Scientist: The target is an SCP2 sterol-binding domain-containing protein from Chloroflexota: MPIPDTAKEIIEAMPRAFQPEKAQGLRATYQLELSGEGGGTWVMEIADGRCQVREGRADAPDGTLTMAASDYVALAKGELDVMGAFMSGRIQFQGDLGLAAKLPSLFKR

The starting antibody Fv, numbered sequentially along each chain, is: VH: QVQLVQSGAEVKKPGASVKVSCKAFGYNFTNNLIHWVRQAPGQGLEWVGWILFYDGTTNYAQKFQGRVTMTRDTSISTAYMELSRLRSDDTAVYYCARLVLFRRGLDIWGQGTMVTVSS VL: DIQMTQSPSSVSASVGDRVTIACRASESISNNLNWYQQRPGKAPQLLIYAASRLQSGVPSRFSGSGSGTDFTLTINSLQPEDFATYYCQQLYTSSSTFGGGTKLEIK

Predicted starting complex, target first:
Amino acid sequence: MPIPDTAKEIIEAMPRAFQPEKAQGLRATYQLELSGEGGGTWVMEIADGRCQVREGRADAPDGTLTMAASDYVALAKGELDVMGAFMSGRIQFQGDLGLAAKLPSLFKR
Amino acid sequence: QVQLVQSGAEVKKPGASVKVSCKAFGYNFTNNLIHWVRQAPGQGLEWVGWILFYDGTTNYAQKFQGRVTMTRDTSISTAYMELSRLRSDDTAVYYCARLVLFRRGLDIWGQGTMVTVSS
Amino acid sequence: DIQMTQSPSSVSASVGDRVTIACRASESISNNLNWYQQRPGKAPQLLIYAASRLQSGVPSRFSGSGSGTDFTLTINSLQPEDFATYYCQQLYTSSSTFGGGTKLEIK
């Protein structure tokens, strides 16, 4: 399936792209904060081999990912220099860095 | 107070290797990239590469591929840069500098290590 | 690699002057441009990040502007301690690069 062109569509498709075998034992709540056009606030919950997303805020997320919506779309399409983005602050993560490191492997390209 | 302290000056012959250390004080490196930047006498700054302290991931300037190796020892909060097959034009002051992950600049620099390559 | 070109390579000015230094990137780097000051015999110090944001502790006479490929560092009311070399740096890609430097000489 082609990757959607908007952050909202990409995020809503993430449960279908989720790879339960890569998340053995993982229980985490991720807060997604996307800025700019097409941005918004989503919660992604991973537990018991399942991934669910919803719009809104978590009370106590295990990690918070902050970036522009346009960069999130580029990331999903494999068009973002991820380490360049981290170094420049275009991607920010608050929380356990191990949770940030796991994110890319949890989802099919 | 955060501080990066580098190893002392080195004099080397062409063909040798040098290993420069960069130790953090007052700070845990875990969430940092350590950049290495050199400056030949009277010249500008030249980026050599970086190492992510968390997992040891590196990225080197193309010019140094195959001659530079960056490593770290998490137990003593120390990063290293080793440059092999030295030439006279590798004579420079070598700086380490930190980039806090998700920050946008090299905010703390070591004092520099002079490496002189001469026959 | 993204190439960074600074101009002028040197400039002479008097205390109290306004000085402008330019930096051009070979391709767009958005606002991912940093400025560093290096006094003789010292390590560089971060002055400005994200093209226009002052690093903590940097005097307000320093300012940065620009986006895309063209960037400017401005020093208003030059002080004796501003005698130094200034470098721009792109931190947009994972392979960073520096400009060639601009030496500021105080008359």

Colleague: Every statement about binding, like every structure, comes from prediction rather than measurement.

Scientist: What happens with light-chain tyrosine in place of Asn32, phenylalanine in place of Tyr92 and glycine in place of Thr93?

Colleague: The mutant ranks worse. Neither it nor its parent, the starting design, is placed reliably on the target, so contacts cannot say why.

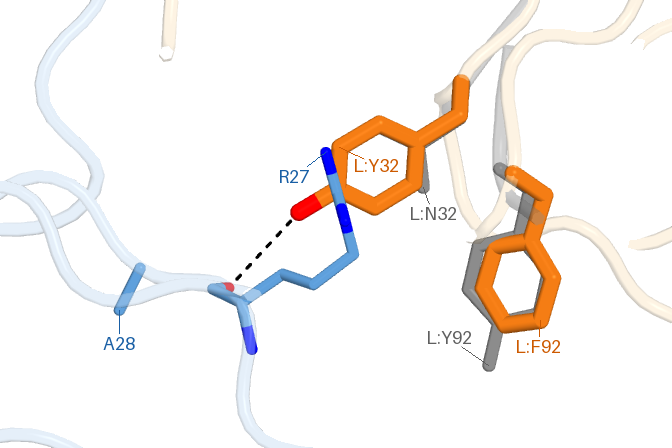
Light-chain Tyr32 and Phe92 near target Arg27 and Ala28, with the parent overlaid on the mutant's pose (old side chains gray, new orange, target blue). These views use one predicted model apiece and draw its polar contacts as dashes; the discussion ignores those that don't recur across predictions.

Scientist: And light-chain leucine in place of Asn32, alone?

Colleague: That is a predicted loss. Trading this CDR-L1 amide for a hydrophobic group leaves the binding geometry unsettled.

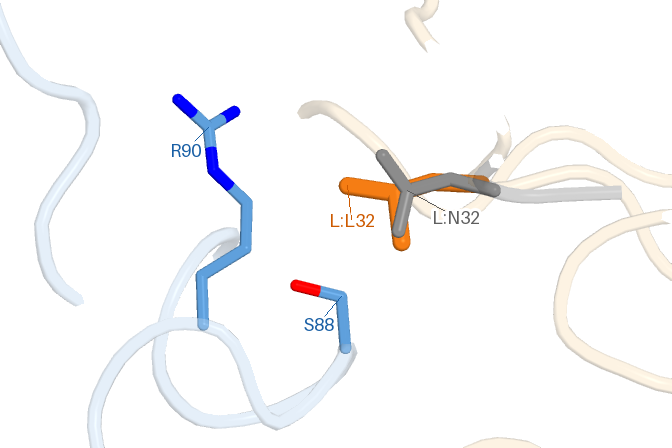
Leucine in place of light-chain Asn32, near target Ser88 and Arg90.

Scientist: What about heavy-chain valine in place of Leu33 and asparagine in place of Tyr54, with light-chain asparagine in place of Thr93?

Colleague: Predicted binding is weaker. Both heavy-chain side chains shrink, but there is no dependable interface to interpret.

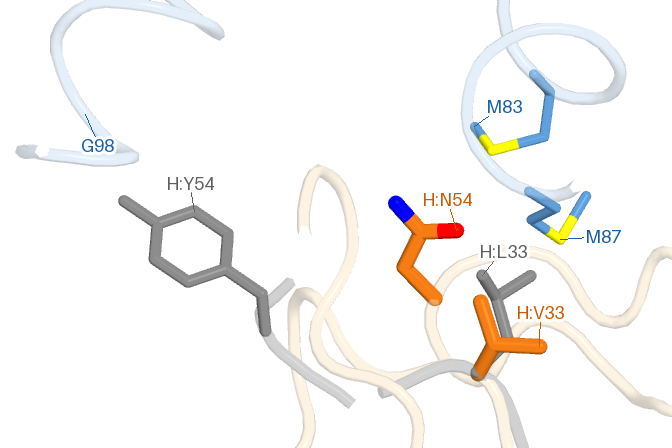
Heavy-chain mutations Val33 and Asn54, with target Met83, Met87 and Gly98.

Scientist: Suppose that light-chain mutation comes with heavy-chain proline in place of Leu33 and tyrosine in place of Trp50?

Colleague: It ranks worse than the parent. Proline restricts the backbone, though the uncertain placement leaves the cause open.

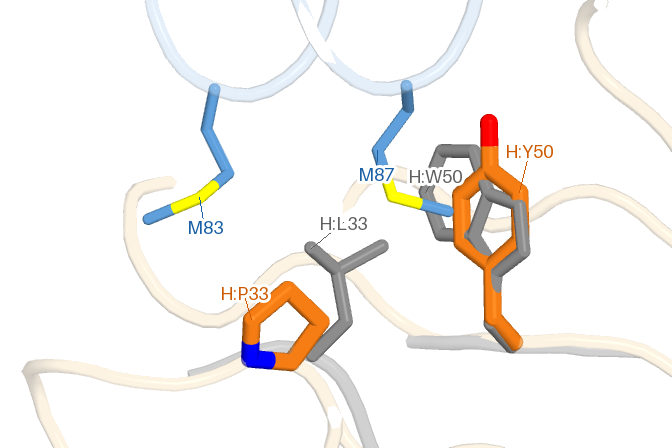
Heavy-chain mutations Pro33 and Tyr50 near target Met83 and Met87, with the parent overlaid.

Scientist: How about heavy-chain valine in place of Asn31 and glutamine in place of Arg103, plus light-chain glycine in place of Ser30?

Colleague: The modelled interaction gets weaker, again without trustworthy contacts to explain it.

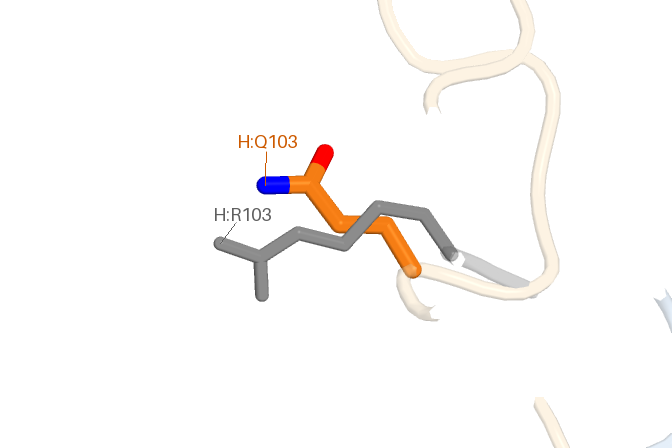
Glutamine in place of heavy-chain Arg103, with the parent overlaid and no target residue nearby.

Scientist: And light-chain lysine in place of Tyr92?

Colleague: Another predicted loss. A positive charge replaces an aromatic ring in CDR-L3, and where the antibody sits remains unclear.

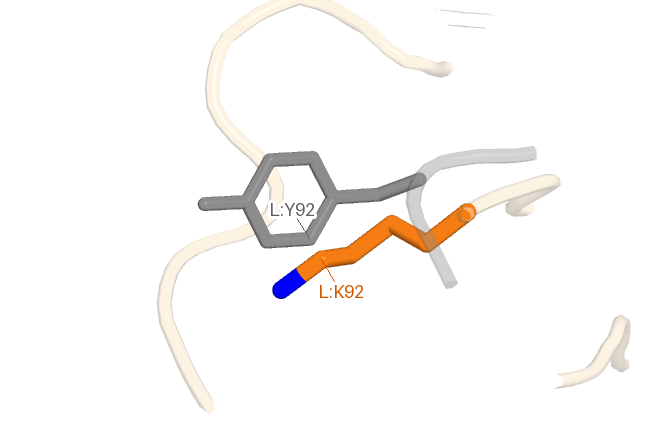
Lysine in place of light-chain Tyr92, with the parent overlaid and no target residue in range.

Scientist: What does heavy-chain phenylalanine in place of Leu52 do?

Colleague: It brings a predicted gain, and this mutant becomes the parent. The antibody now has a credible position, with the CDR-H2 ring grazing target Met83. Aromatic rings pair well with methionine, which may help, although so light a contact hardly explains the whole result.

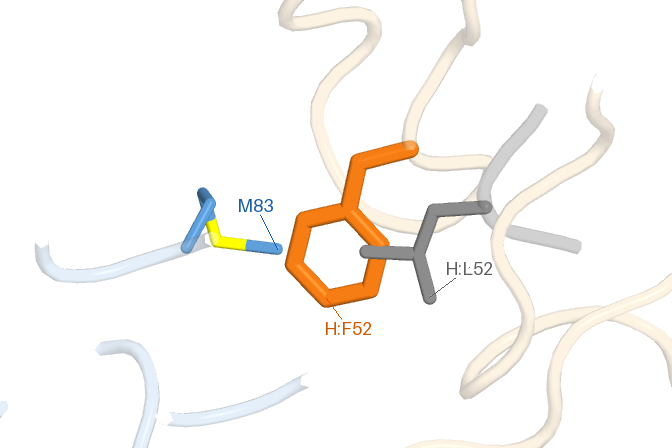
Phenylalanine in place of heavy-chain Leu52, beside target Met83.

Scientist: Now heavy-chain phenylalanine in place of both His35 and Tyr54?

Colleague: Predicted binding is far stronger, and both mutations are carried forward. In CDR-H1, His35 only brushes target Met87, whereas Phe35 packs against it. In CDR-H2, ring 54 moves from target Gly98 and Ala101 onto Leu97. Less polar rings plausibly suit these nonpolar helical residues, but neither mutation can be credited separately.

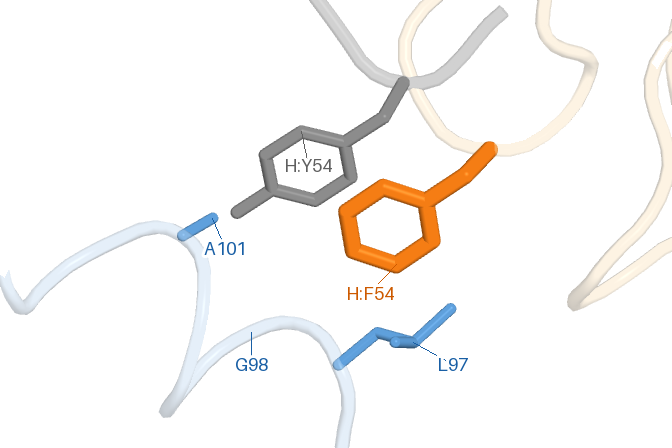
Phenylalanine in place of heavy-chain Tyr54, with target Leu97, Gly98 and Ala101.

Scientist: What about heavy-chain leucine in place of Phe29?

Colleague: The ranking is essentially unchanged, so the parent stays. Neither side chain at this CDR-H1 position keeps contact with the target.

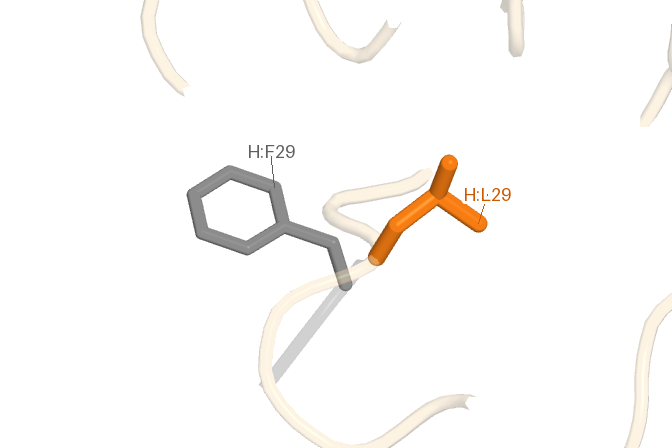
Leucine in place of heavy-chain Phe29, with no target residue nearby.

Scientist: And that mutation together with heavy-chain aspartate in place of Val100 and light-chain alanine in place of Asn32?

Colleague: The modelled interaction gets stronger, and all three enter the parent. Light-chain Ala32 rests against target Ser88, which Asn32 only skims, perhaps because a smaller side chain fits more closely. Heavy-chain positions 29 and 100 make no lasting contact before or after. Elsewhere, heavy-chain Phe54 gains target Ala101, while heavy-chain Trp50 and Phe102 lose target Met87 and Gln92, respectively. Leu29 alone is neutral, but the contributions within this combination are unresolved.

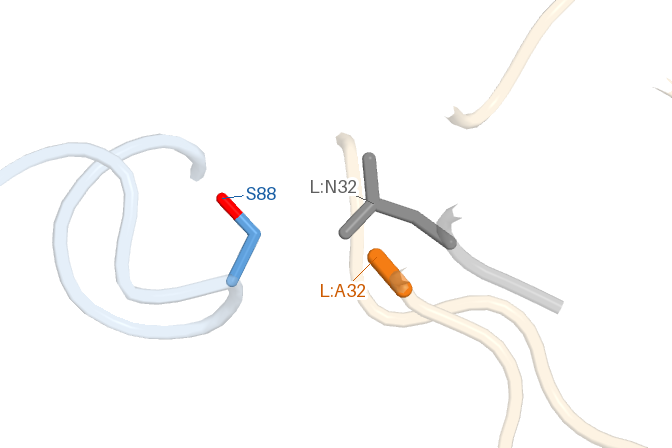
Alanine in place of light-chain Asn32, beside target Ser88.

Scientist: What comes of heavy-chain proline in place of Asn31, isoleucine in place of Phe52 and phenylalanine in place of Leu99?

Colleague: That mutant ranks worse. Positions 31 and 99 keep their respective target partners, Leu97 and Met87. Ile52 holds target Met83 but lacks the ring's contact with Leu97, and heavy-chain Phe54 loses Leu97 too. Poorer coverage of that leucine is a likely cost.

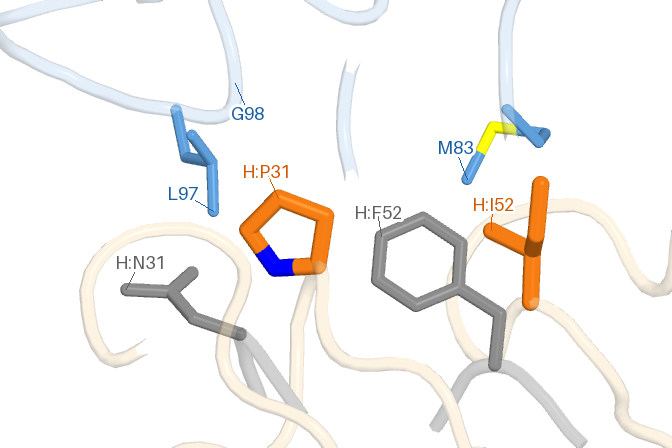
Heavy-chain mutations Ile52 and Pro31, with target Met83, Leu97 and Gly98.

Scientist: How about heavy-chain tryptophan in place of Phe52 and alanine in place of Phe54, with light-chain aspartate in place of Tyr92?

Colleague: The predicted loss is large. Trp52 keeps target Met83 and Leu97, but little Ala54 gives up Leu97, Gly98 and Ala101. Light-chain Tyr92 lies against target Arg90 and makes a backbone hydrogen bond with it, whereas Asp92 merely grazes Gly84 and Ser88. Removing two aromatic rings probably outweighs a new hydrogen bond between the backbones of light-chain Leu91 and target Ser88.

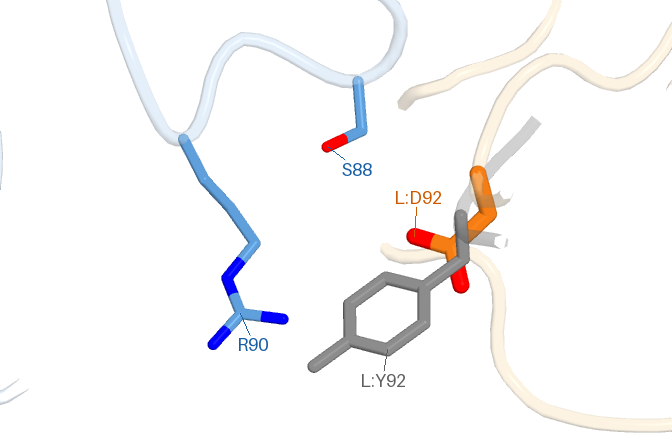
Aspartate in place of light-chain Tyr92, with target Ser88 and Arg90.

Scientist: And heavy-chain lysine in place of Phe52, by itself?

Colleague: Predicted binding is weaker. Phe52 spans target Met83 and Leu97, while lysine scarcely reaches Met83. Heavy-chain Phe54 and Leu101 also lose target Leu97 and Phe86, respectively, although heavy-chain Phe102 picks up Leu97. A flexible, charged side chain seems poorly matched to this greasy patch.

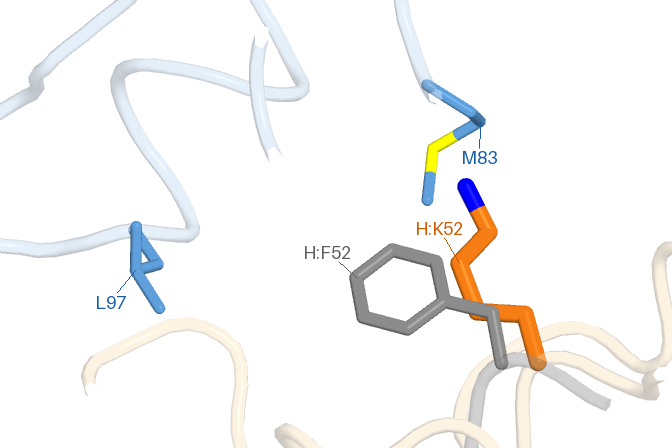
Lysine in place of heavy-chain Phe52, with target Met83 and Leu97.

Scientist: What about heavy-chain valine in place of Leu33 with light-chain threonine in place of Ser94?

Colleague: It ranks far worse. Position 33 shifts from target Met83 to Met87. Ser94 hydrogen-bonds to target Asp81, including through backbone, whereas Thr94 leans on Met83 instead. Heavy-chain Trp50 and Arg104 gain target Met87, but light-chain Leu91 loses it, heavy-chain Phe54 leaves target Leu97, and light-chain Tyr92 loses its bond to target Arg90. The new packing apparently cannot replace what is lost.

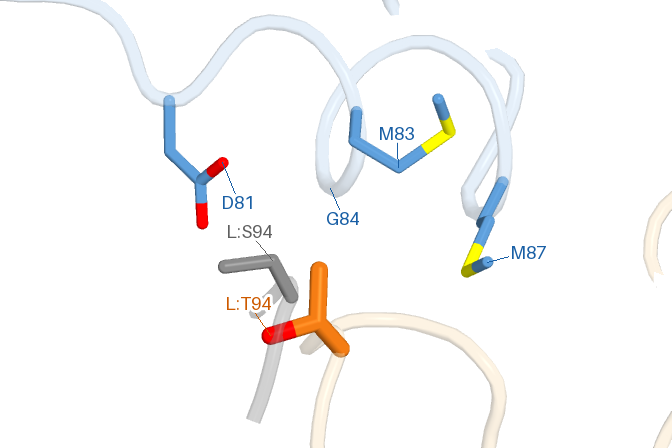
Threonine in place of light-chain Ser94, with target Asp81, Met83, Gly84 and Met87.

Scientist: And heavy-chain valine in place of Leu99 and isoleucine in place of Leu101, plus light-chain histidine in place of Tyr92?

Colleague: The modelled interaction gets weaker. In CDR-H3, the shorter Val99 has only a glancing contact with target Met87, where leucine packs, and position 101 moves from target Phe86 to Leu97. Light-chain His92 preserves the bond and packing with target Arg90, so the contacts point tentatively to the heavy-chain mutations.

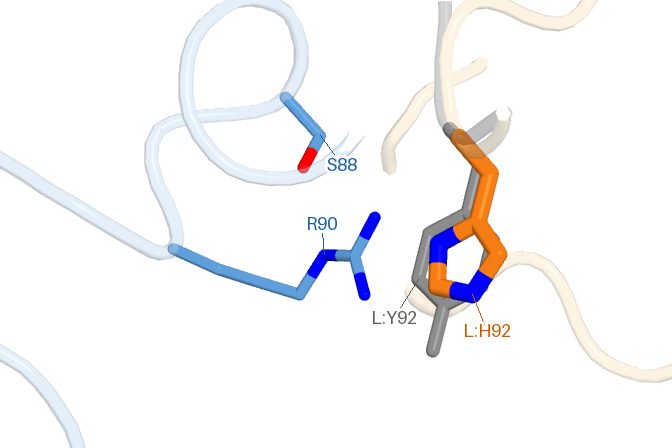
Histidine in place of light-chain Tyr92, with target Ser88 and Arg90.

Scientist: What happens with heavy-chain leucine in place of both Asn31 and Phe54, and phenylalanine in place of Leu101?

Colleague: A predicted loss follows. Position 31 stays on target Leu97, and Phe101 adds target Met83 while keeping Phe86. However, Leu54 just brushes Ala101 on the target patch its ring predecessor covers, and heavy-chain Phe52 slips off Leu97. This again suggests that position 54 benefits from a broad ring.

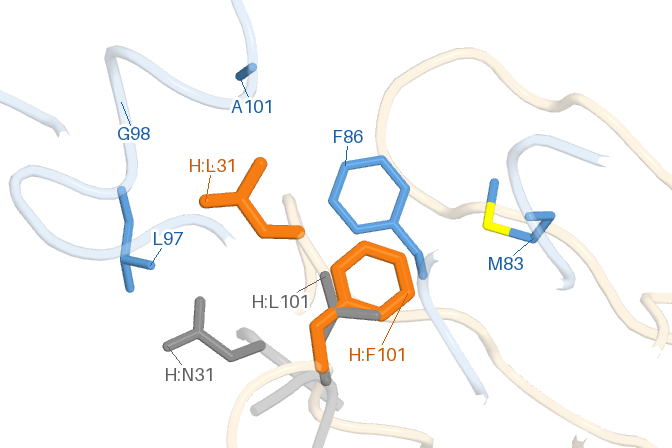
Heavy-chain mutations Phe101 and Leu31, with target Met83, Phe86, Leu97, Gly98 and Ala101.

Scientist: How about heavy-chain asparagine in place of Thr30 and tryptophan in place of Phe102, with light-chain threonine in place of Ser94?

Colleague: Predicted binding is much weaker. Position 30 still skims target Leu97, and Trp102 extends from target Phe93 to Gln92 and Gln94 as well. Heavy-chain Trp50 gains target Met87, while heavy-chain Phe54 loses target Ala101. Light-chain Thr94 again abandons the hydrogen bonds to target Asp81, here for Met83 and Met87. Its extra methyl may favor the methionines, though neither Thr94 mutant isolates the effect.

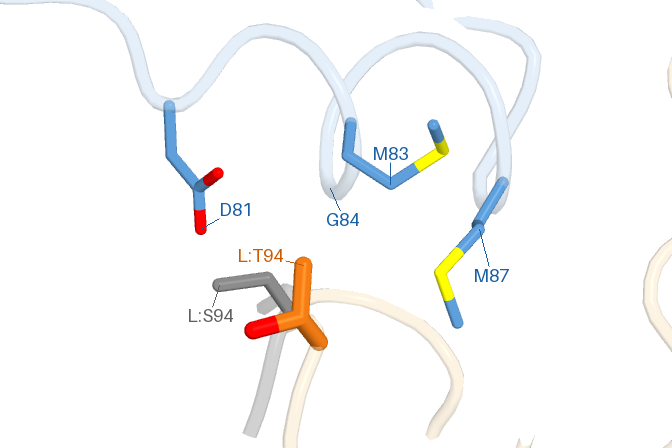
Threonine in place of light-chain Ser94, near target Asp81, Met83, Gly84 and Met87.

Scientist: Which design ranks best overall?

Colleague: The one carrying heavy-chain Leu29, Phe35, Phe52, Phe54 and Asp100, with light-chain Ala32. It ranks far better than the start, and its predicted interface is moderately confident: VH: QVQLVQSGAEVKKPGASVKVSCKAFGYNLTNNLIFWVRQAPGQGLEWVGWIFFFDGTTNYAQKFQGRVTMTRDTSISTAYMELSRLRSDDTAVYYCARLDLFRRGLDIWGQGTMVTVSS VL: DIQMTQSPSSVSASVGDRVTIACRASESISNALNWYQQRPGKAPQLLIYAASRLQSGVPSRFSGSGSGTDFTLTINSLQPEDFATYYCQQLYTSSSTFGGGTKLEIK

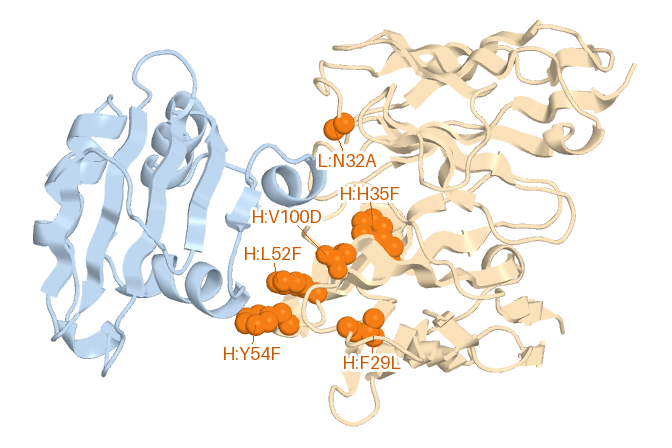
The final complex, with the target pale blue, the binder pale orange and the mutated side chains as orange spheres.

Scientist: So what does this target want from a binder?

Colleague: The predictions favor hydrophobic cover for its Met83, Met87 and Leu97. Heavy-chain phenylalanines at 35, 52 and 54 supply much of it, supported by heavy-chain Asn31, Leu33, Trp50 and Leu99 and light-chain Leu91. Heavy-chain Leu101 and Phe102 extend the packing to target Phe86 and Phe93.

On the light chain, they favor a small residue at 32 beside target Ser88, a ring at 92 against target Arg90, and serine at 94 to hydrogen-bond with target Asp81.

They disfavor lysine at heavy-chain 52 and, judging from combined mutations only, smaller nonaromatic side chains at heavy-chain 52 or 54, aspartate at light-chain 92 and threonine at light-chain 94.